Side-chain changes in a minibinder against a Haplochromini protein

The starting design was a 94-residue minibinder that laid its second helix across the target's helices and paired its third strand with the target's C-terminal strand. The target was a reverse transcriptase zinc-binding domain-containing protein from Haplochromini. All structures and binding effects here were computed, not measured.

Target: MAKYRLMADYLCWKCKIEAGTFLHCFWECSLIAPFWKKVVTLLKGWSGLEVPLTPELCLLGDRSHIPRIHNNIFTVVMVGLVTASRIILRHWKTTVHPELKDWIRAMYILILIQV

Starting design: SIREEVEQFIAALQKFAADSGSEDAVKVVNFVGKMPEDFLDLIEGYSDPSVVNEKREERDENGNYYVIFKQTLRYRDEDGNPVTVTLTVIFRLN

Predicted structure:
Amino acid sequence: MAKYRLMADYLCWKCKIEAGTFLHCFWECSLIAPFWKKVVTLLKGWSGLEVPLTPELCLLGDRSHIPRIHNNIFTVVMVGLVTASRIILRHWKTTVHPELKDWIRAMYILILIQV
Amino acid sequence: SIREEVEQFIAALQKFAADSGSEDAVKVVNFVGKMPEDFLDLIEGYSDPSVVNEKREERDENGNYYVIFKQTLRYRDEDGNPVTVTLTVIFRLN
């Protein structure tokens, strides 16, 4: 009862138009989808790798669509995608939508390179 | 300038990676070296920006050797709050 009422009673906190389902809030929302596009665009430009803008890769980590290259560069791309998901989760039940500057700030990280 | 100091940090990383002989290190450095430049564009209107670039070497208790490059950017955001971000790149040499 309470779970159904929460879904029915609470539209997406950001757009306030669609139901606040997981897929909507993390991917489809008009205030979230542009963030993903910007993140993926930067990761593609920085890495030179194909980084498809799909929920299978970005939300679920399904790498079956990407040529198998096991190196540190792809690992950093995956960190970038996970970081984007974490930023969205940080603002899950708020009217605040993620901004690219917050993601780039979070990508200021520690990187270990074996030589 | 801040941009020049950021570019000097990236160049130092690139030179170290190239000198290491590791193609993987070069690729990673080229990737992460683009992040500070894009970040500077995003904070261009903010006040009191500063950058500190550091390089140090460490040896752990197992004898592993590390070269550590660290860039710290400071600025005030649009609300005037101080912000500090740090990019740390560690090369492990055995």
């Amino acid at each position: 009862m309470a779970k159904y009422r929460l879904m029915a009673d609470y539209l997406c906190w950001k757009c306030k138009i669609e139901a606040g389902t997981f897929l909507h809030c993390f991917w489809e929302c008009s205030l979230i989808a542009p963030f993903w596009k910007k993140v993926v665009t930067l990761l593609k430009g920085w890495s030179g790798l194909e980084v498809p803008l799909t929920p299978e890769l970005c939300l679920l980590g399904d790498r079956s669509h990407i040529p198998r290259i096991h190196n540190n560069i792809f690992t950093v791309v995956m960190v970038g995608l996970v970081t984007a998901s974490r930023i969205i989760l940080r603002h899950w039940k708020t009217t605040v939508h993620p901004e690219l500057k917050d993601w780039i700030r979070a990508m200021y990280i520690l990187i270990l390179i074996q030589v | 300038s801040i941009r020049e100091e950021v570019e000097q940090f990236i160049a130092a990383l690139q030179k170290f990676a190239a000198d290491s002989g590791s193609e993987d290190a070069v690729k990673v450095v080229n990737f992460v070296g683009k992040m500070p430049e894009d970040f500077l564009d995003l904070i261009e209107g903010y006040s009191d920006p500063s950058v500190v670039n550091e390089k140090r070497e460490e040896r752990d208790e197992n004898g592993n050797y590390y070269v550590i490059f660290k860039q710290t950017l400071r600025y005030r955001d649009e609300d005037g709050n101080p912000v500090t971000v740090t990019l740390t790149v560690i090369f492990r040499l055995n």

On the binder's helix, Val28, Phe31 and Met35 covered a hydrophobic patch including target Trp46, Ile73, Val76 and Ile113, while binder Phe39 and Leu42 met target Ile104. Binder Thr88, Ile90 and Arg92 formed a ladder of backbone hydrogen bonds along target residues 109 to 115.

1. M35L+F39E+V89A seemed to leave predicted affinity lower than at the start. Binder Met35 had rested against target Trp46 and Met107, and Phe39 against target Ile104, Arg105 and Tyr108. The variant could not be placed reliably. A charge at position 39 may have suited that largely nonpolar surface poorly.

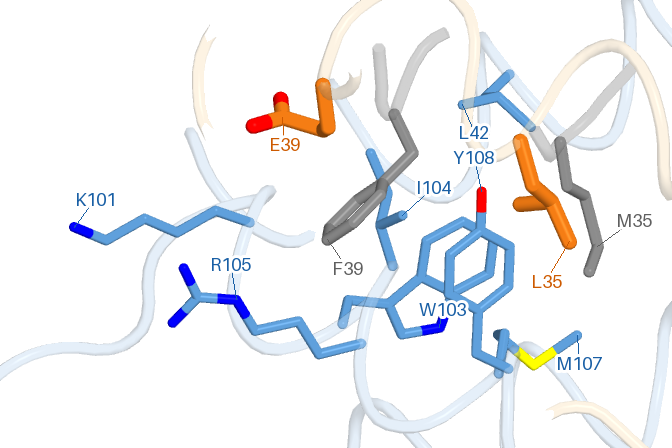
M35L+F39E near target Ile104, Met107 and Tyr108, with old side chains gray, new ones orange and target residues blue. Each close-up shows one of several predicted models, with close polar atoms joined by dashes; only those that persist from model to model count as bonds in the text.

2. With F39T+L87M+R92L, the binder was expected to bind about as tightly, and the start remained the working design. Thr39 and Met87 gave up packing against target Tyr108, while Leu92 kept the backbone pairing with target Ile113 and Val115. The contacts did not explain why the lost packing cost so little.

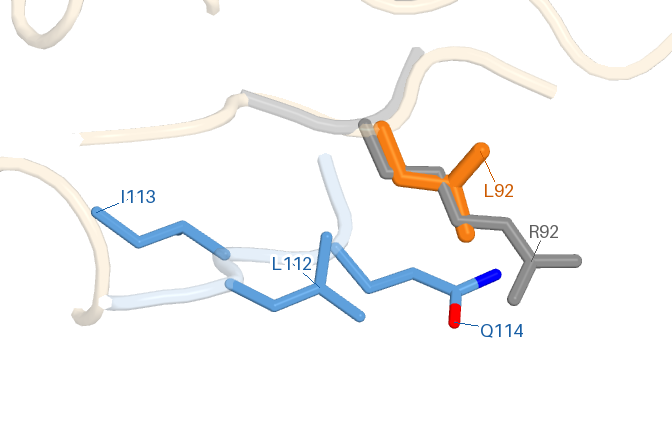
R92L beside target Leu112, Ile113 and Gln114.

3. For I2V+F39L+R92K, computed binding was roughly at parity with the working design, which stayed unchanged. Binder position 2 lay off the interface, Leu39 still reached target Ile104 and Tyr108, and Lys92 reproduced the arginine's contacts, consistent with conservative replacements.

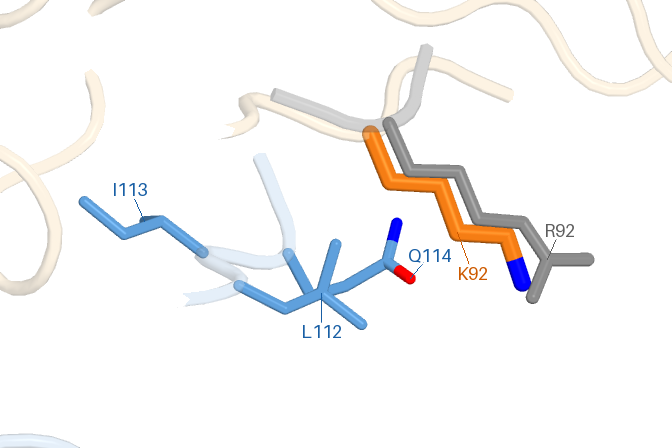
R92K beside target Leu112, Ile113 and Gln114.

4. Carrying S20Q+A25S+K27V, the binder was predicted to attach far less firmly. Its small Ser20 and Ala25 had sat by target Val115, and its Lys27 had grazed target Ile73. No dependable pose emerged, so crowding around the target's C-terminus was only a possible cause.

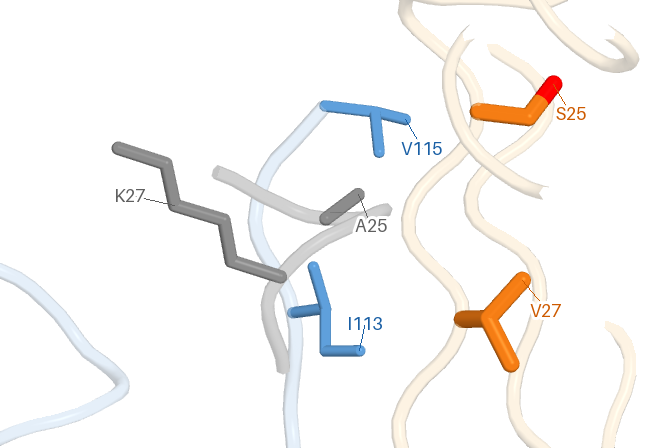
A25S+K27V overlaid on the earlier pose, with target Ile113 and Val115.

5. D24N+M35N+F39Y appeared to lower modelled affinity. Binder Asp24 had hydrogen-bonded to target Asn72, and binder Met35 and Phe39 had supplied hydrophobic packing. Polar groups at the latter two sites may have been costly to bury, though the variant's placement was uncertain.

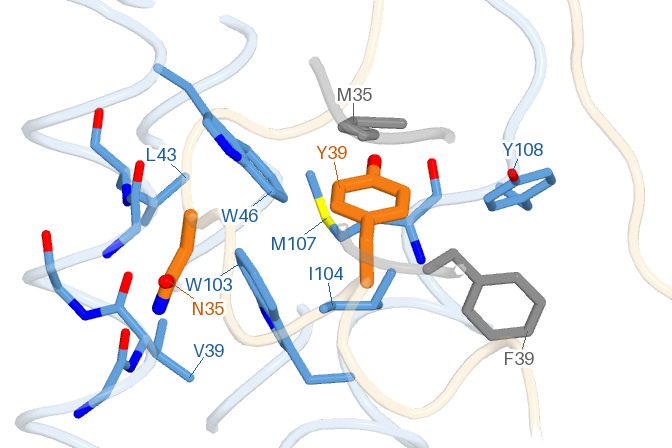
M35N+F39Y overlaid on the earlier pose, near target Trp46, Ile104, Met107 and Tyr108.

6. With K34Y+F39E, the binder was expected to bind less tightly. Its Lys34 had hydrogen-bonded to the backbone of target Gly45 and leaned on target Trp46. The new contacts could not be trusted, but a second loss involving Glu39 added suspicion about charge there.

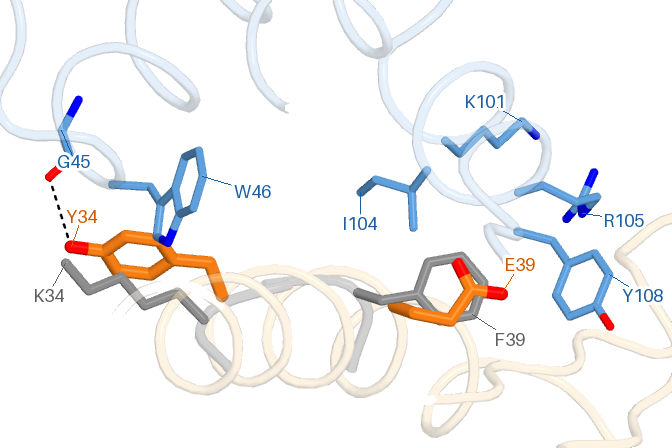
K34Y+F39E near target Gly45, Trp46, Ile104 and Tyr108.

7. For V28M+R92K, the result was a predicted gain in binding, and this became the working design. Val28 had touched target Asn72 and Ile113; the longer Met28 also reached target Ile73, Val76 and Ile111. Lys92 preserved the existing contacts and had appeared in a neutral trial, so fuller packing at 28 was the likelier cause. Binder Asp24 lost its hydrogen bond to target Asn72.

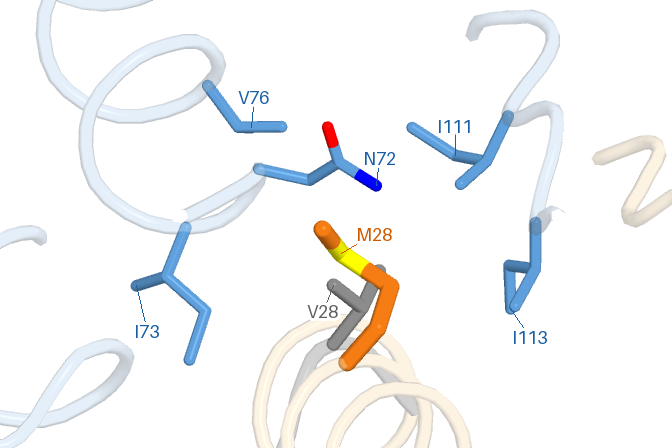
V28M among target Asn72, Ile73, Val76, Ile111 and Ile113.

8. D38V+F39V seemed to leave computed affinity below that of the new working design. Valine could not repeat the side-chain hydrogen bond from binder Asp38 to target Trp46, and it offered less reach than Phe39. Two beta-branched residues might also have strained the helix, but no reliable complex was obtained.

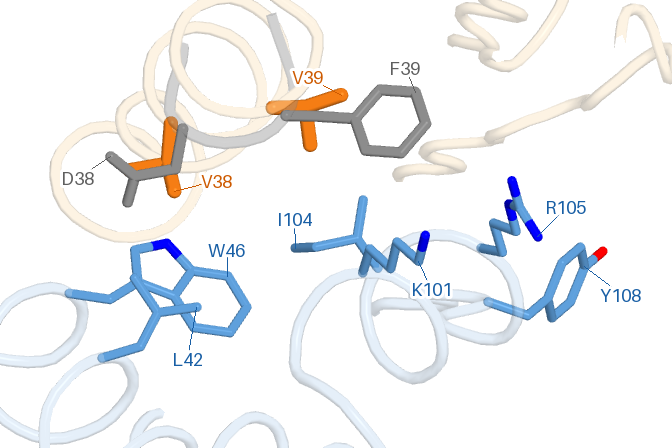
D38V+F39V near target Trp46, Ile104 and Tyr108.

9. With F39I+N94S, weaker binding was expected. Ile39 retained target Ile104 but lost target Arg105 and Tyr108, while binder residue 94 only brushed the target before and after. Isoleucine's shape probably fitted this site less well, despite being hydrophobic.

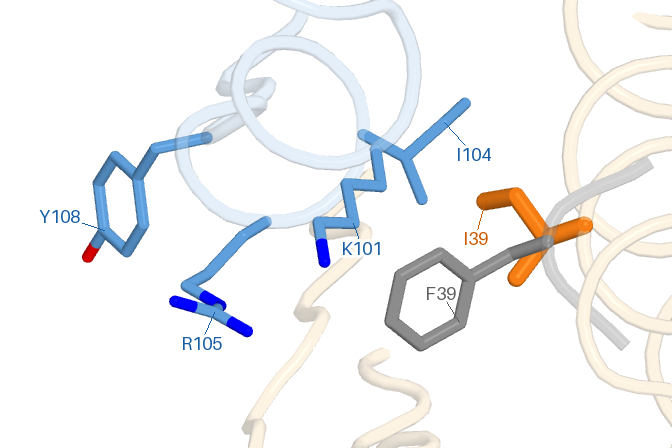
F39I near target Ile104, Arg105 and Tyr108.

10. For K34M+D38L, modelled binding showed a loss relative to the working design. Both new side chains contacted the target's Leu42, but the hydrogen bonds to target Gly45 and Trp46 disappeared, as did binder Met35's packing against that tryptophan. The added hydrophobic contact apparently did not compensate.

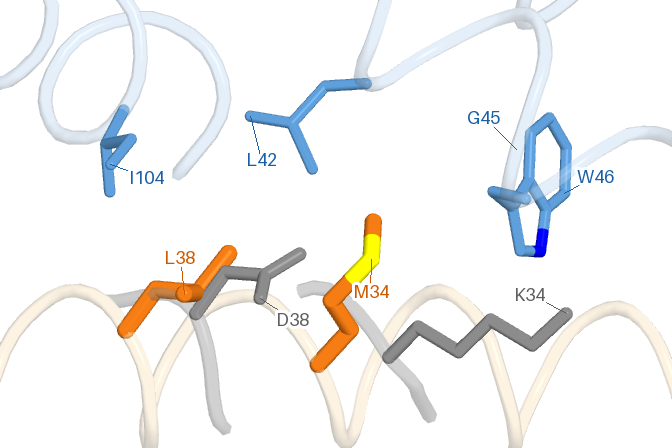
K34M+D38L near target Leu42, Gly45, Trp46 and Ile104.

11. Carrying L73V+F91Q+K92H, the binder was predicted to hold on far less firmly. Its Leu73 had no persistent target contact in the working design, whereas Phe91 covered target Ile113 and Val115 and Lys92 paired with their backbone. Since position 92 had tolerated other residues, losing the aromatic ring was a plausible cause, with no trustworthy pose to confirm it.

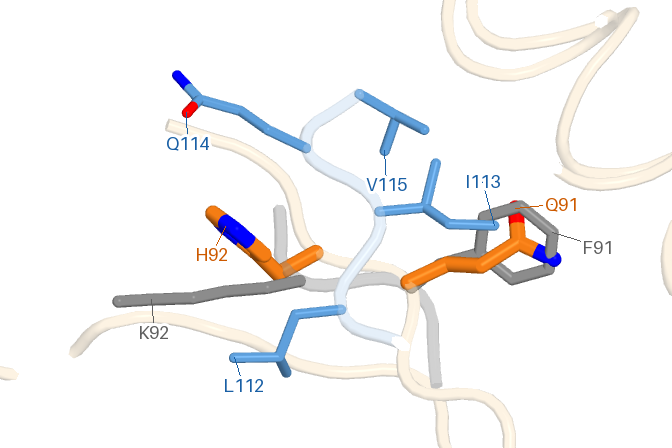
F91Q+K92H along target Leu112 to Val115.

12. T86L+I90V appeared to reduce predicted affinity. Binder position 86 stayed marginal to the interface. Val90 kept the backbone bonds and the contact with target Leu112 but no longer reached target Leu110, suggesting that side-chain length mattered alongside strand pairing. Binder Phe39 also lost target Arg105.

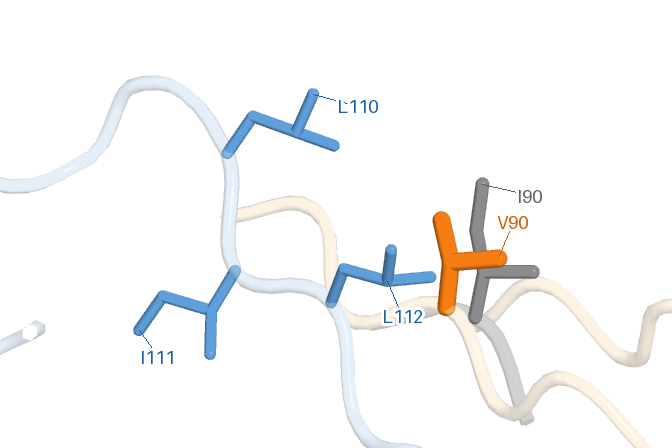
I90V beside target Leu110, Ile111 and Leu112.

13. With L42E+L73D, the binder was expected to bind far less tightly. Its Leu42 had nestled against target Leu100, Lys101 and Ile104, while its Leu73 may have mainly supported its own fold. The variant had no convincing placement; two new carboxylates could have disturbed both interface and core.

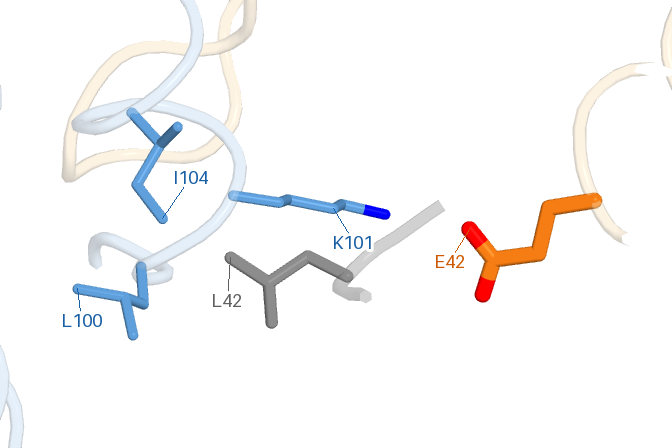
L42E overlaid on the earlier pose, near target Leu100, Lys101 and Ile104.

14. For K27R+F39L, computed binding improved on the working design, and both changes were carried forward. Arg27 kept the lysine's contact with target Ile73 and added packing and a hydrogen bond with target His70. Leu39 touched the same target residues as the phenylalanine. F39L had been part of a neutral trial, which pointed toward Arg27, although the backgrounds differed.

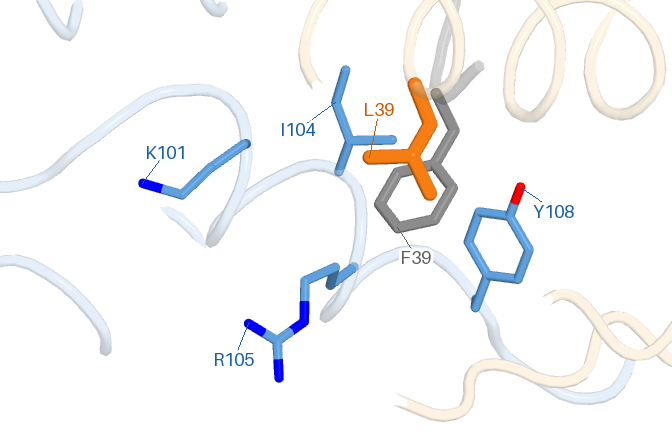
F39L near target Ile104, Arg105 and Tyr108.

15. Carrying V32I+L42F, the binder was predicted to attach less firmly. Ile32 still met target Ile111, and Phe42 still met target Leu100, Lys101 and Ile104. Elsewhere, binder Arg27 let go of target His70 and binder Met35 of target Tyr108, but other contacts formed, leaving no clear explanation.

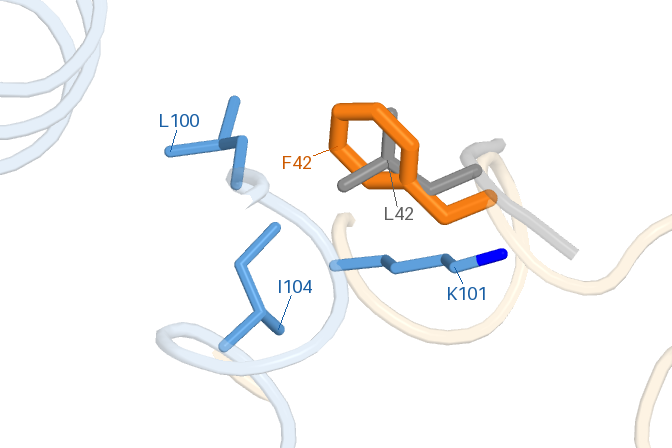
L42F near target Leu100, Lys101 and Ile104.

16. R27K+K34F seemed to leave modelled affinity far lower. Lys27 traded target His70 for hydrogen bonds with target Trp46 and Ser47, and Phe34 lacked the bond to target Gly45. Binder Met28 and Phe31 lost target Ile111 and Ile73, respectively, so the helix may have shifted.

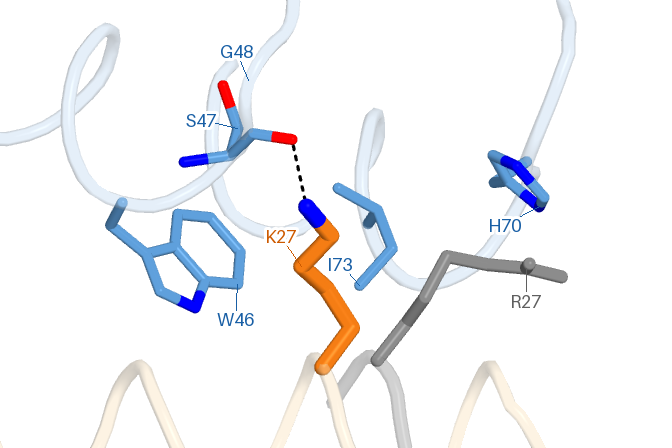
R27K near target Trp46, Ser47, His70 and Ile73.

17. With E5Q+P36I+L42F, the binder was expected to bind more tightly, and all three changes were kept. Neither Gln5 nor Ile36 made lasting target contact, and Phe42 lay against target Leu100 and Ile104. Binder Asp38, Leu73 and Glu78 gained packing with target Trp46, Tyr108 and Lys101, respectively, while binder Arg27 lost its contacts. Because L42F had also featured in a loss, replacing a helix-disrupting proline that had only skimmed target Tyr108 was a plausible but unisolated explanation.

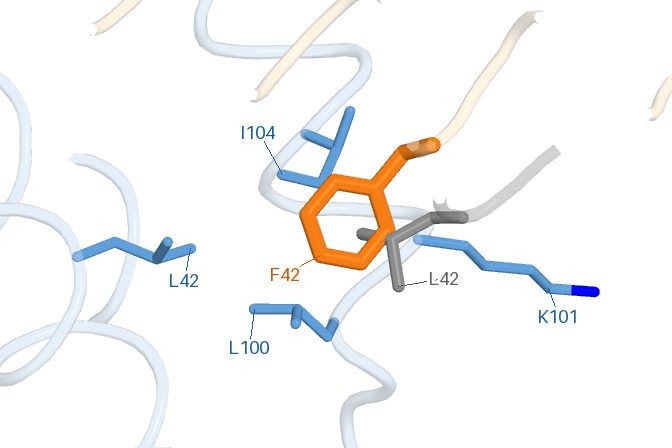
Binder L42F near the target's Leu42, Leu100, Lys101 and Ile104.

The best design combined E5Q+K27R+V28M+P36I+F39L+L42F+R92K. It was predicted to bind far better than the start, with a confidently modelled interface.

Final design: SIREQVEQFIAALQKFAADSGSEDAVRMVNFVGKMIEDLLDFIEGYSDPSVVNEKREERDENGNYYVIFKQTLRYRDEDGNPVTVTLTVIFKLN

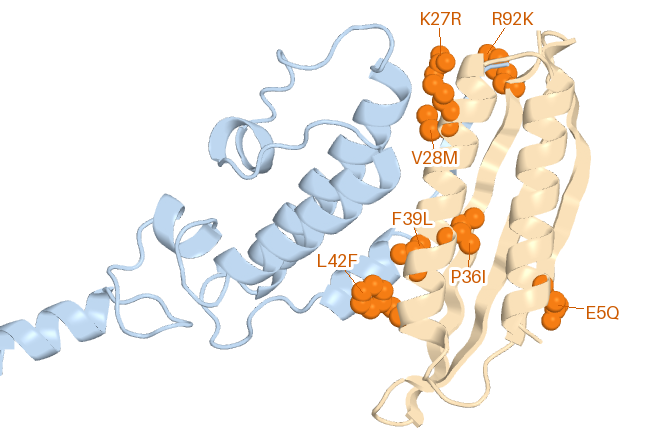
The final complex, with the target pale blue, the binder pale orange and side chains that differ from the start as orange spheres.

The predictions favored a hydrophobic helix face on the binder: a long methionine at 28, Phe31 and Met35 by target Trp46, and leucine or phenylalanine at 39 and 42 by target Ile104, probably with no proline at 36. They also favored keeping binder Lys34 and Asp38 beside that face. Binder Arg27 accompanied a gain, but its bond to target His70 was dispensable. On the binder's strand, they favored backbone pairing through 88, 90 and 92, with bulky hydrophobic Ile90 and Phe91 and some freedom at 92.

The changes to avoid, all judged from combinations, were acidic residues at binder positions 39, 42 and 73, polar ones at 35 and 91, hydrophobic replacements at 34 and 38, larger side chains at 20 and 25, valine or isoleucine at 39, and a shorter side chain at 90.